# Reading a nanobody interface on a DUF4357 domain, change by change

The target is a DUF4357 domain-containing protein from Ligilactobacillus ruminis, possibly just one domain of it. The binder is a 112-residue nanobody.

Target sequence: MDDGPEKCRAGLFHLSGRGIEATGYEAADGSFVVCRESGFSMIEVASCPKKKLRAKLIAEGKVKNGVFTEDVSFTSKSGAAGCVLGASVDGVKAWK

Starting binder sequence: EVQLVESGGGLVQAGGSLRLSCVASGINIRDRLMAWYRQPPGNERDWVATIYDTWTFYADSVKGRFTVSRDNAKNTLYLQMNSLEPEDTATYYCWDYLNNIWGQGTLVTVSS

This is the structural model for those sequences.
């Protein structure tokens, strides 16, 4: 099967929650990359710590219609999970 | 039920200023991610500016010249456009992210 380009890389982590499915991987520099075509919550809770980053991704077109349009790098797994889910979450436990 | 109505477009000389308005009904814009887009003649729709909570974001081509703001009492989104250039000529649209609703647009023509 040559559909591998739709997945970022080997060693993918998967996040499922709030109706969202996302994939990502740990980069060599310690950042965490959320793969394109990952889900992005259209619902954001008041306690979400990533409201500004979420708005920036939407404004820049990196997220459209609840889906990432390209790979996006985050400083941590927890930051990525919070951004994807629109809520406060433990990113170490959210990515499996 | 949600409606966005843009106004304030017109003909303006290069270097001039113009303020666009987008009156919303059926939603309260205070809690919304709202944006301005523009469609130059014969081109695709381009992002201009976004406002959410206290944060604003701008396309590089308009930074320092355009300001997005809102008046919650009038439920109205604004785009203040200064130092206008002919390349700013376009139909300008207001957009509500959550409902993916667009206004009808207001035409801005910048002449040299």

The target site combines helical residues K51, K52, A55, K56, I58 and A59 with loop residues F40, S41, M42, E44 and N65. Numbering runs sequentially along each chain, without an antibody numbering scheme.

All structures and shifts in binding are computed predictions, and none is confirmed by measurement. Each trial changes the parent sequence, meaning the best design so far.

## Trial 1: Y97→A

Problem: Binder Y97, in CDR3, rests against target M42 and I58. What happens when it shrinks to alanine?

Solution: The predicted effect is strongly negative, and no reliable binding arrangement emerges. A methyl group probably cannot span these two hydrophobic side chains.

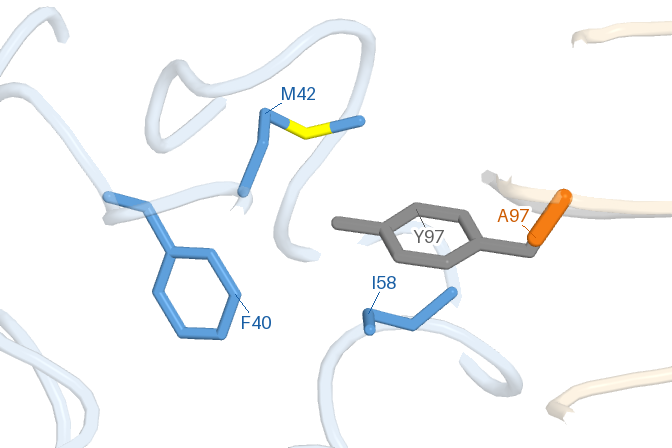
Y97→A laid onto the parent's pose near target F40, M42 and I58, with the old side chain gray, the new one orange and target residues blue. Throughout, dashed lines are the polar contacts of just the one model drawn; the description keeps to bonds found in a majority of the models.

## Trial 2: Y97→R

Problem: Arginine is long and positively charged. How does it fare in place of binder Y97, against target M42 and I58?

Solution: The change is predicted to be very harmful, leaving the binder's placement uncertain. A flexible, charged chain likely suits this greasy patch less than a flat ring.

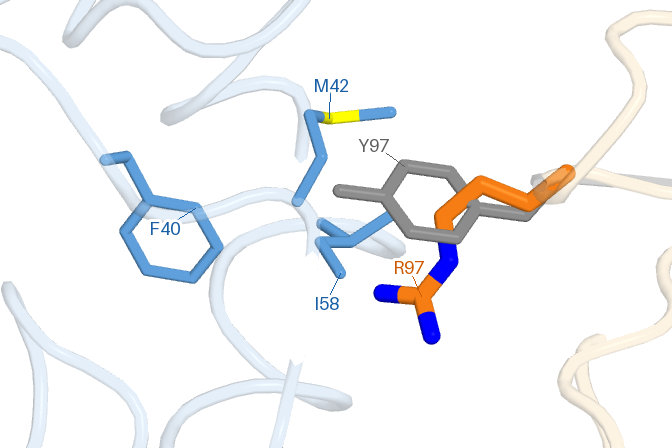
Y97→R laid onto the parent's pose, with target F40, M42 and I58.

## Trial 3: L98→F

Problem: Binder L98, in CDR3, only grazes target M42. What does a larger phenylalanine do here?

Solution: The predicted effect is negative. F98 lies against target M42 and E44, but binder L33 loses its contact with target I58. The added bulk may shift the binder, trading away more useful packing.

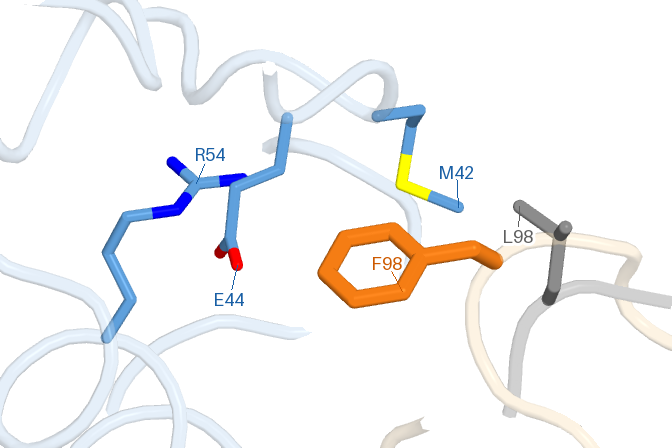
L98→F with target M42, E44 and R54.

## Trial 4: D53→L

Problem: Binder D53, in CDR2, has no consistent contact with the target. Does replacing it with leucine matter?

Solution: The change is predicted to be helpful and enters the parent sequence. L53 just brushes target K51, while binder Y52 now also meets K51 and binder F57 reaches target K52. Leucine may help settle the loop against the lysines' hydrocarbon stems.

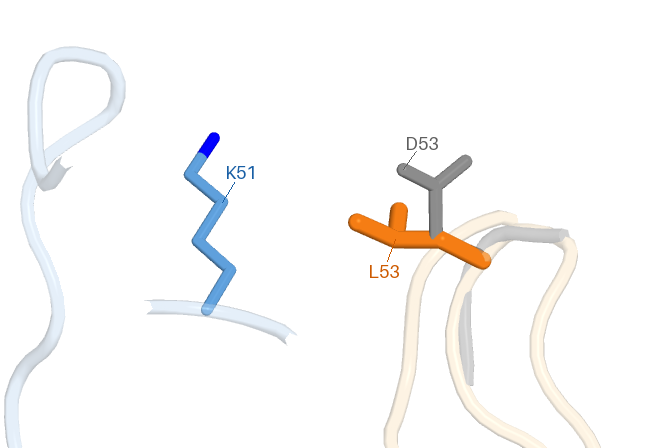
D53→L with target K51.

## Trial 5: Y52→W

Problem: Binder Y52, in CDR2, hydrogen-bonds to target E44 and lies against E44, K51 and A55. How does tryptophan compare?

Solution: The predicted effect is sharply negative, with no dependable model of the complex. Tryptophan can donate a hydrogen bond, but its donor is probably misplaced for target E44.

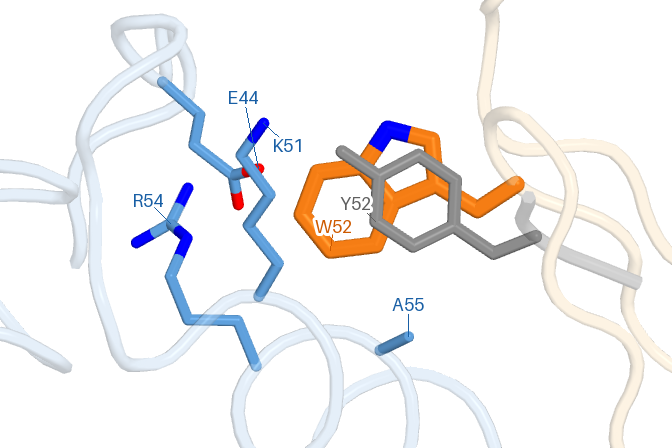
Y52→W with target E44, K51, R54 and A55.

## Trial 6: Y52→G

Problem: Glycine removes the side chain that binder Y52 presents to target E44, K51 and A55. What follows?

Solution: This is predicted to be very harmful, and the binder finds no clear placement. Losing both the ring and its hydrogen bond likely outweighs any benefit of a more flexible loop.

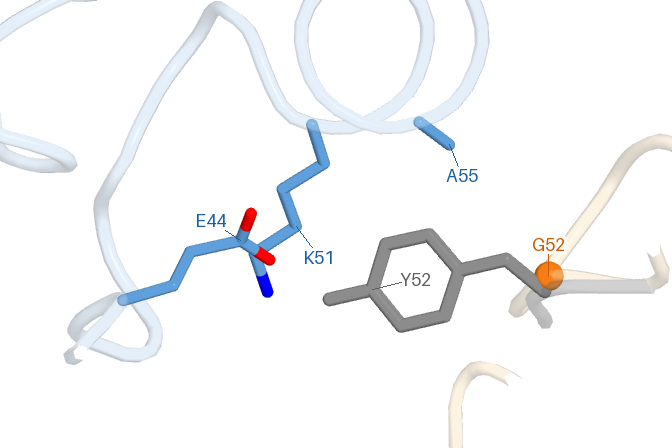
Y52→G laid onto the parent's pose, with target E44, K51 and A55.

## Trial 7: Y52→F

Problem: Phenylalanine keeps the ring of binder Y52, which meets target E44, K51 and A55, but lacks its hydroxyl. How much does that matter?

Solution: The predicted effect is strongly negative, and the docking becomes uncertain. Since only the hydroxyl is gone, its likely hydrogen bond to target E44 appears central, which also fits the tryptophan and glycine results.

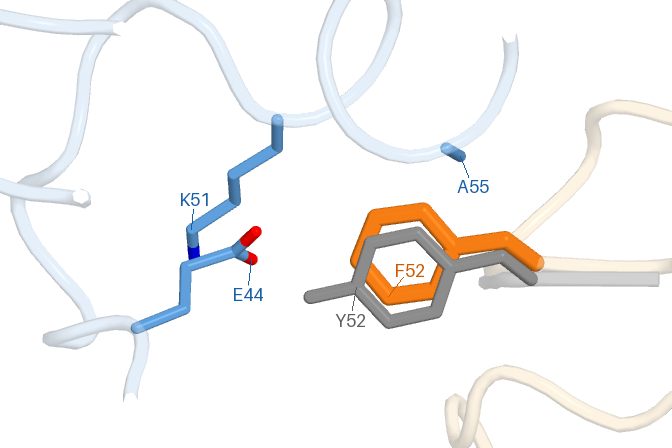
Y52→F with target E44, K51 and A55.

## Trial 8: Y97→E

Problem: What happens when negatively charged glutamate replaces binder Y97 against target M42 and I58?

Solution: The change is predicted to be harmful, though less so than alanine or arginine. E97 keeps target I58 but loses M42, so it probably covers too little of the patch. The contacts do not explain why it fares better than arginine.

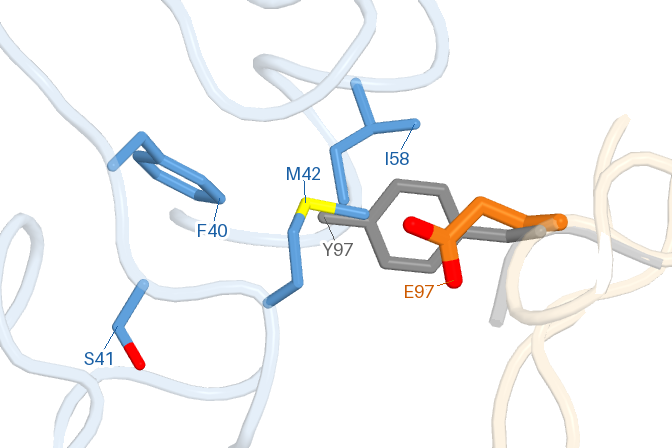
Y97→E with target F40, S41, M42 and I58.

## Trial 9: L33→D

Problem: Binder L33, in CDR1, sits against A55 and I58 on the target helix. How does aspartate fare there?

Solution: The predicted effect is severely negative, and no trustworthy arrangement is found. Burying a carboxylate against two nonpolar residues would strip away its water without supplying a partner, a likely cause.

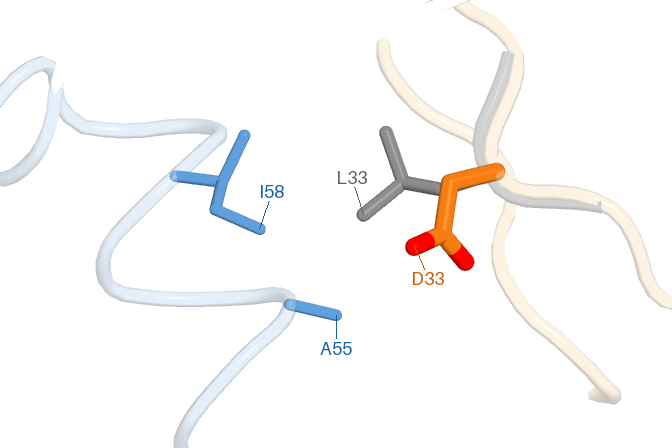
L33→D laid onto the parent's pose, with target A55 and I58.

## Trial 10: Y97→W

Problem: Tryptophan offers more aromatic surface than binder Y97 brings to target M42 and I58. What is the result?

Solution: It is predicted to be harmful. W97 keeps both contacts and adds target F40, so contacts alone do not explain the loss. The larger ring may simply fit less comfortably.

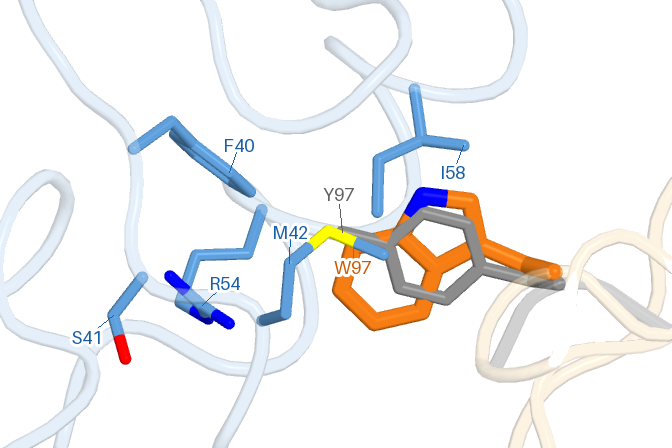
Y97→W with target F40, S41, M42, R54 and I58.

## Trial 11: W55→E

Problem: Binder W55, in CDR2, leans on target K51 and K52. What does glutamate do beside these positive charges?

Solution: The predicted effect is strongly negative, with the binder's position left unresolved. Tryptophan probably covers the lysines' long stems and may attract their charges to its ring face, a role that a possible salt bridge does not replace.

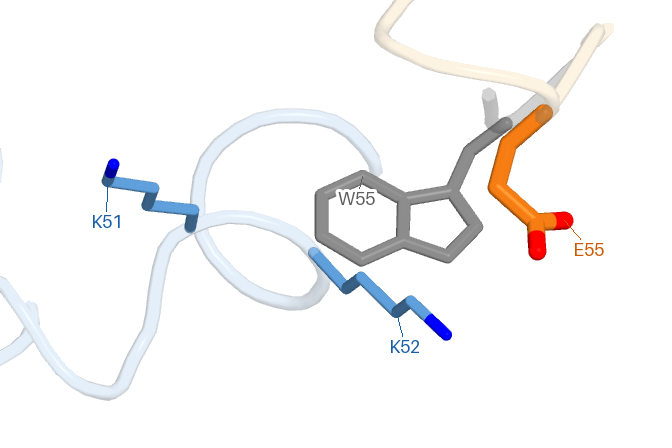
W55→E with target K51 and K52.

## Trial 12: W55→Y

Problem: Tyrosine keeps an aromatic ring where binder W55 meets target K51 and K52. How does it compare?

Solution: This is predicted to be very harmful, and no convincing complex forms in the model. The two lysines seem to need the breadth or shape of tryptophan's double ring.

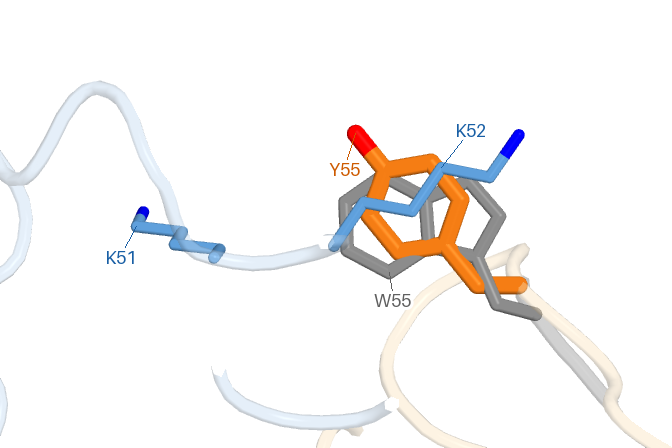
W55→Y with target K51 and K52.

## Trial 13: L33→Y

Problem: What happens when binder L33, against target A55 and I58, grows into tyrosine?

Solution: The predicted effect is sharply negative, leaving the docking in doubt. The ring may crowd the helix. Taken with aspartate, this suggests a space suited to a medium-sized nonpolar side chain.

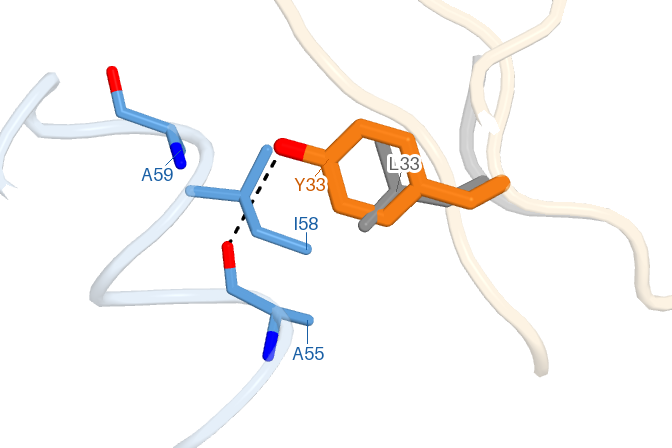
L33→Y with target A55, I58 and A59.

## Trial 14: F57→D

Problem: Binder F57, in CDR2, lies along target K52, A55, K56 and A59. How does aspartate suit this mix of lysines and alanines?

Solution: The change is predicted to be very harmful, and the binder cannot be placed reliably. Alanines and lysine stems likely form a nonpolar bed that a short, charged side chain cannot cover.

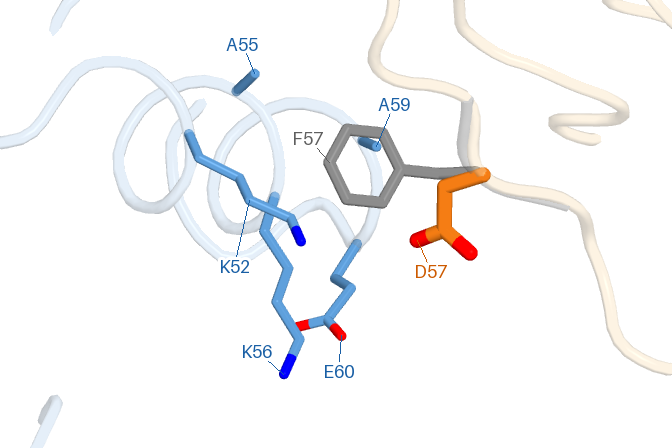
F57→D laid onto the parent's pose, with target K52, A55, K56, A59 and E60.

## Trial 15: T54→E

Problem: Binder T54, in CDR2, makes no lasting contact with the target. Does glutamate here make a difference?

Solution: The predicted effect is positive, and the change joins L53 in the parent sequence. E54 has no regular target contact either, so contacts do not explain the gain. Longer-range attraction to the target's lysines, or an effect on loop shape, may contribute.

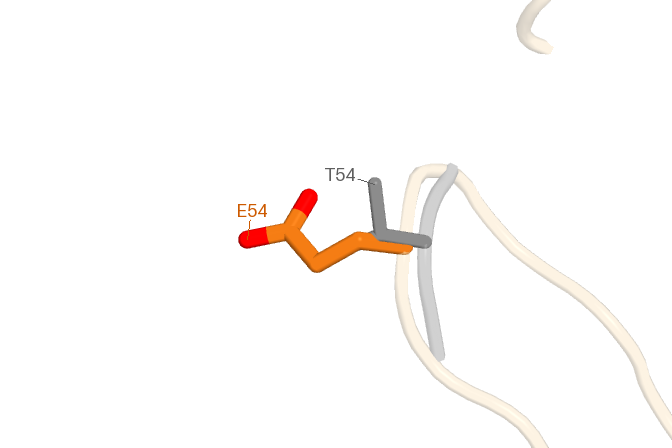
T54→E, with no target residue close enough to be drawn.

## Trial 16: Y97→R

Problem: The parent sequence now carries L53 and E54, and binder Y97 still meets target M42 and I58. How does arginine fare in this setting?

Solution: Again it is predicted to be very harmful, with no settled binding arrangement. The CDR2 changes apparently do not offset the mismatch at this hydrophobic patch.

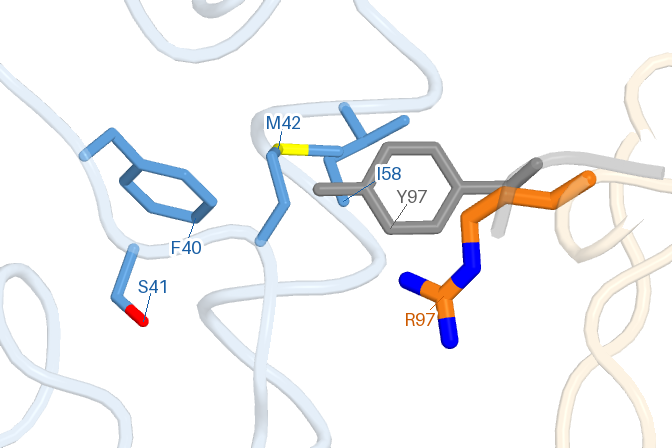
Y97→R with target F40, S41, M42 and I58.

## Trial 17: F57→W

Problem: What does tryptophan do in place of binder F57, along target K52, A55, K56 and A59?

Solution: The predicted effect is negative, though milder than with aspartate. W57 touches the same residues, so the contacts offer no clear cause. An aromatic ring seems to suit this surface, with phenylalanine perhaps the closer fit.

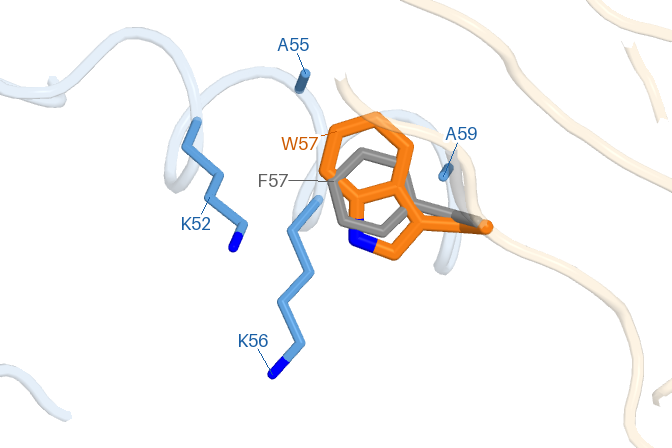
F57→W with target K52, A55, K56 and A59.

## Trial 18: N100→D

Problem: Binder N100, in CDR3, only skims target N65. What happens when it becomes aspartate?

Solution: The change is predicted to be harmless but brings no clear gain, so the parent sequence keeps N100. D100 skims target N65 too. This edge position probably stays exposed enough to water to tolerate a charge.

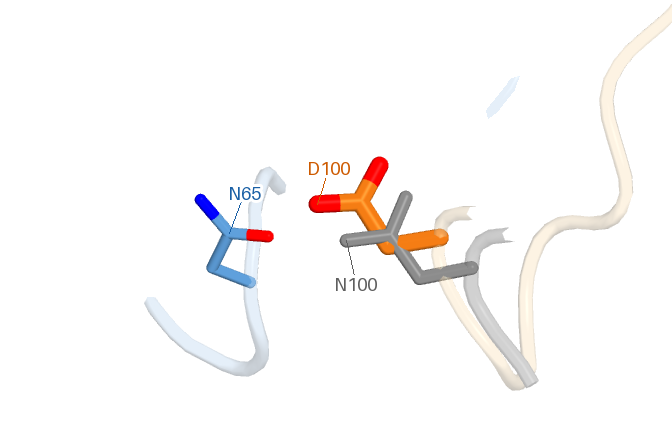
N100→D with target N65.

## Trial 19: W55→D

Problem: With E54 next door, how does aspartate fare where binder W55 meets target K51 and K52?

Solution: The predicted effect is strongly negative, and the modelled placement is unreliable. As with glutamate and tyrosine, losing the broad double ring is the likely cause.

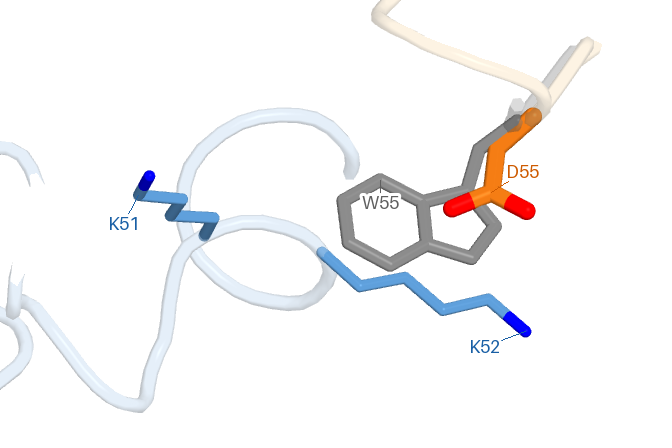
W55→D laid onto the parent's pose, with target K51 and K52.

## The resulting design

The best design carries D53→L and T54→E. It is predicted to be far better than the starting binder, and its modelled interface is moderately confident.

Final binder sequence: EVQLVESGGGLVQAGGSLRLSCVASGINIRDRLMAWYRQPPGNERDWVATIYLEWTFYADSVKGRFTVSRDNAKNTLYLQMNSLEPEDTATYYCWDYLNNIWGQGTLVTVSS

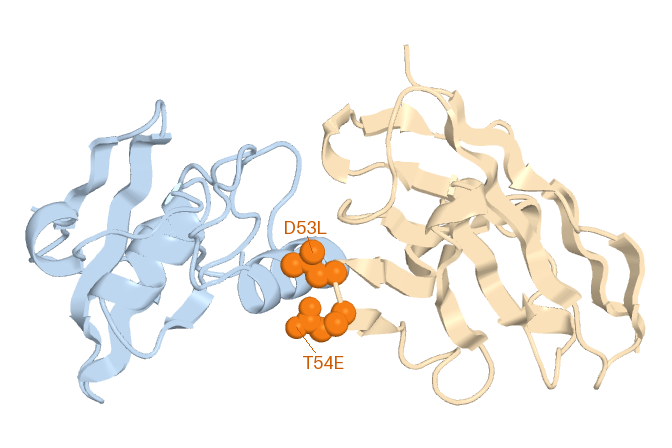
The whole final complex, with the target pale blue, the binder pale orange and side chains that differ from the start as orange spheres.

## What this target wants from a binder

The predictions favor closely fitted aromatic and nonpolar side chains along the target helix and neighboring loop. On the binder, they favor Y52 with its hydroxyl for target E44, W55 across target K51 and K52, and F57 along target K52, A55, K56 and A59. They also favor a compact L33 against target A55 and I58, and Y97 bridging target M42 and I58. Binder W47 and T50 meet target A59, and binder W95 meets target I58, but these three remain untested.

The predicted gains lie at the edge of CDR2, with leucine at binder position 53 and glutamate at 54. The predictions argue against putting charges at binder positions 33, 55, 57 and 97, even where target lysines lie close. They also discourage larger side chains at binder positions 33, 52, 57, 97 and 98, even when these touch more of the target.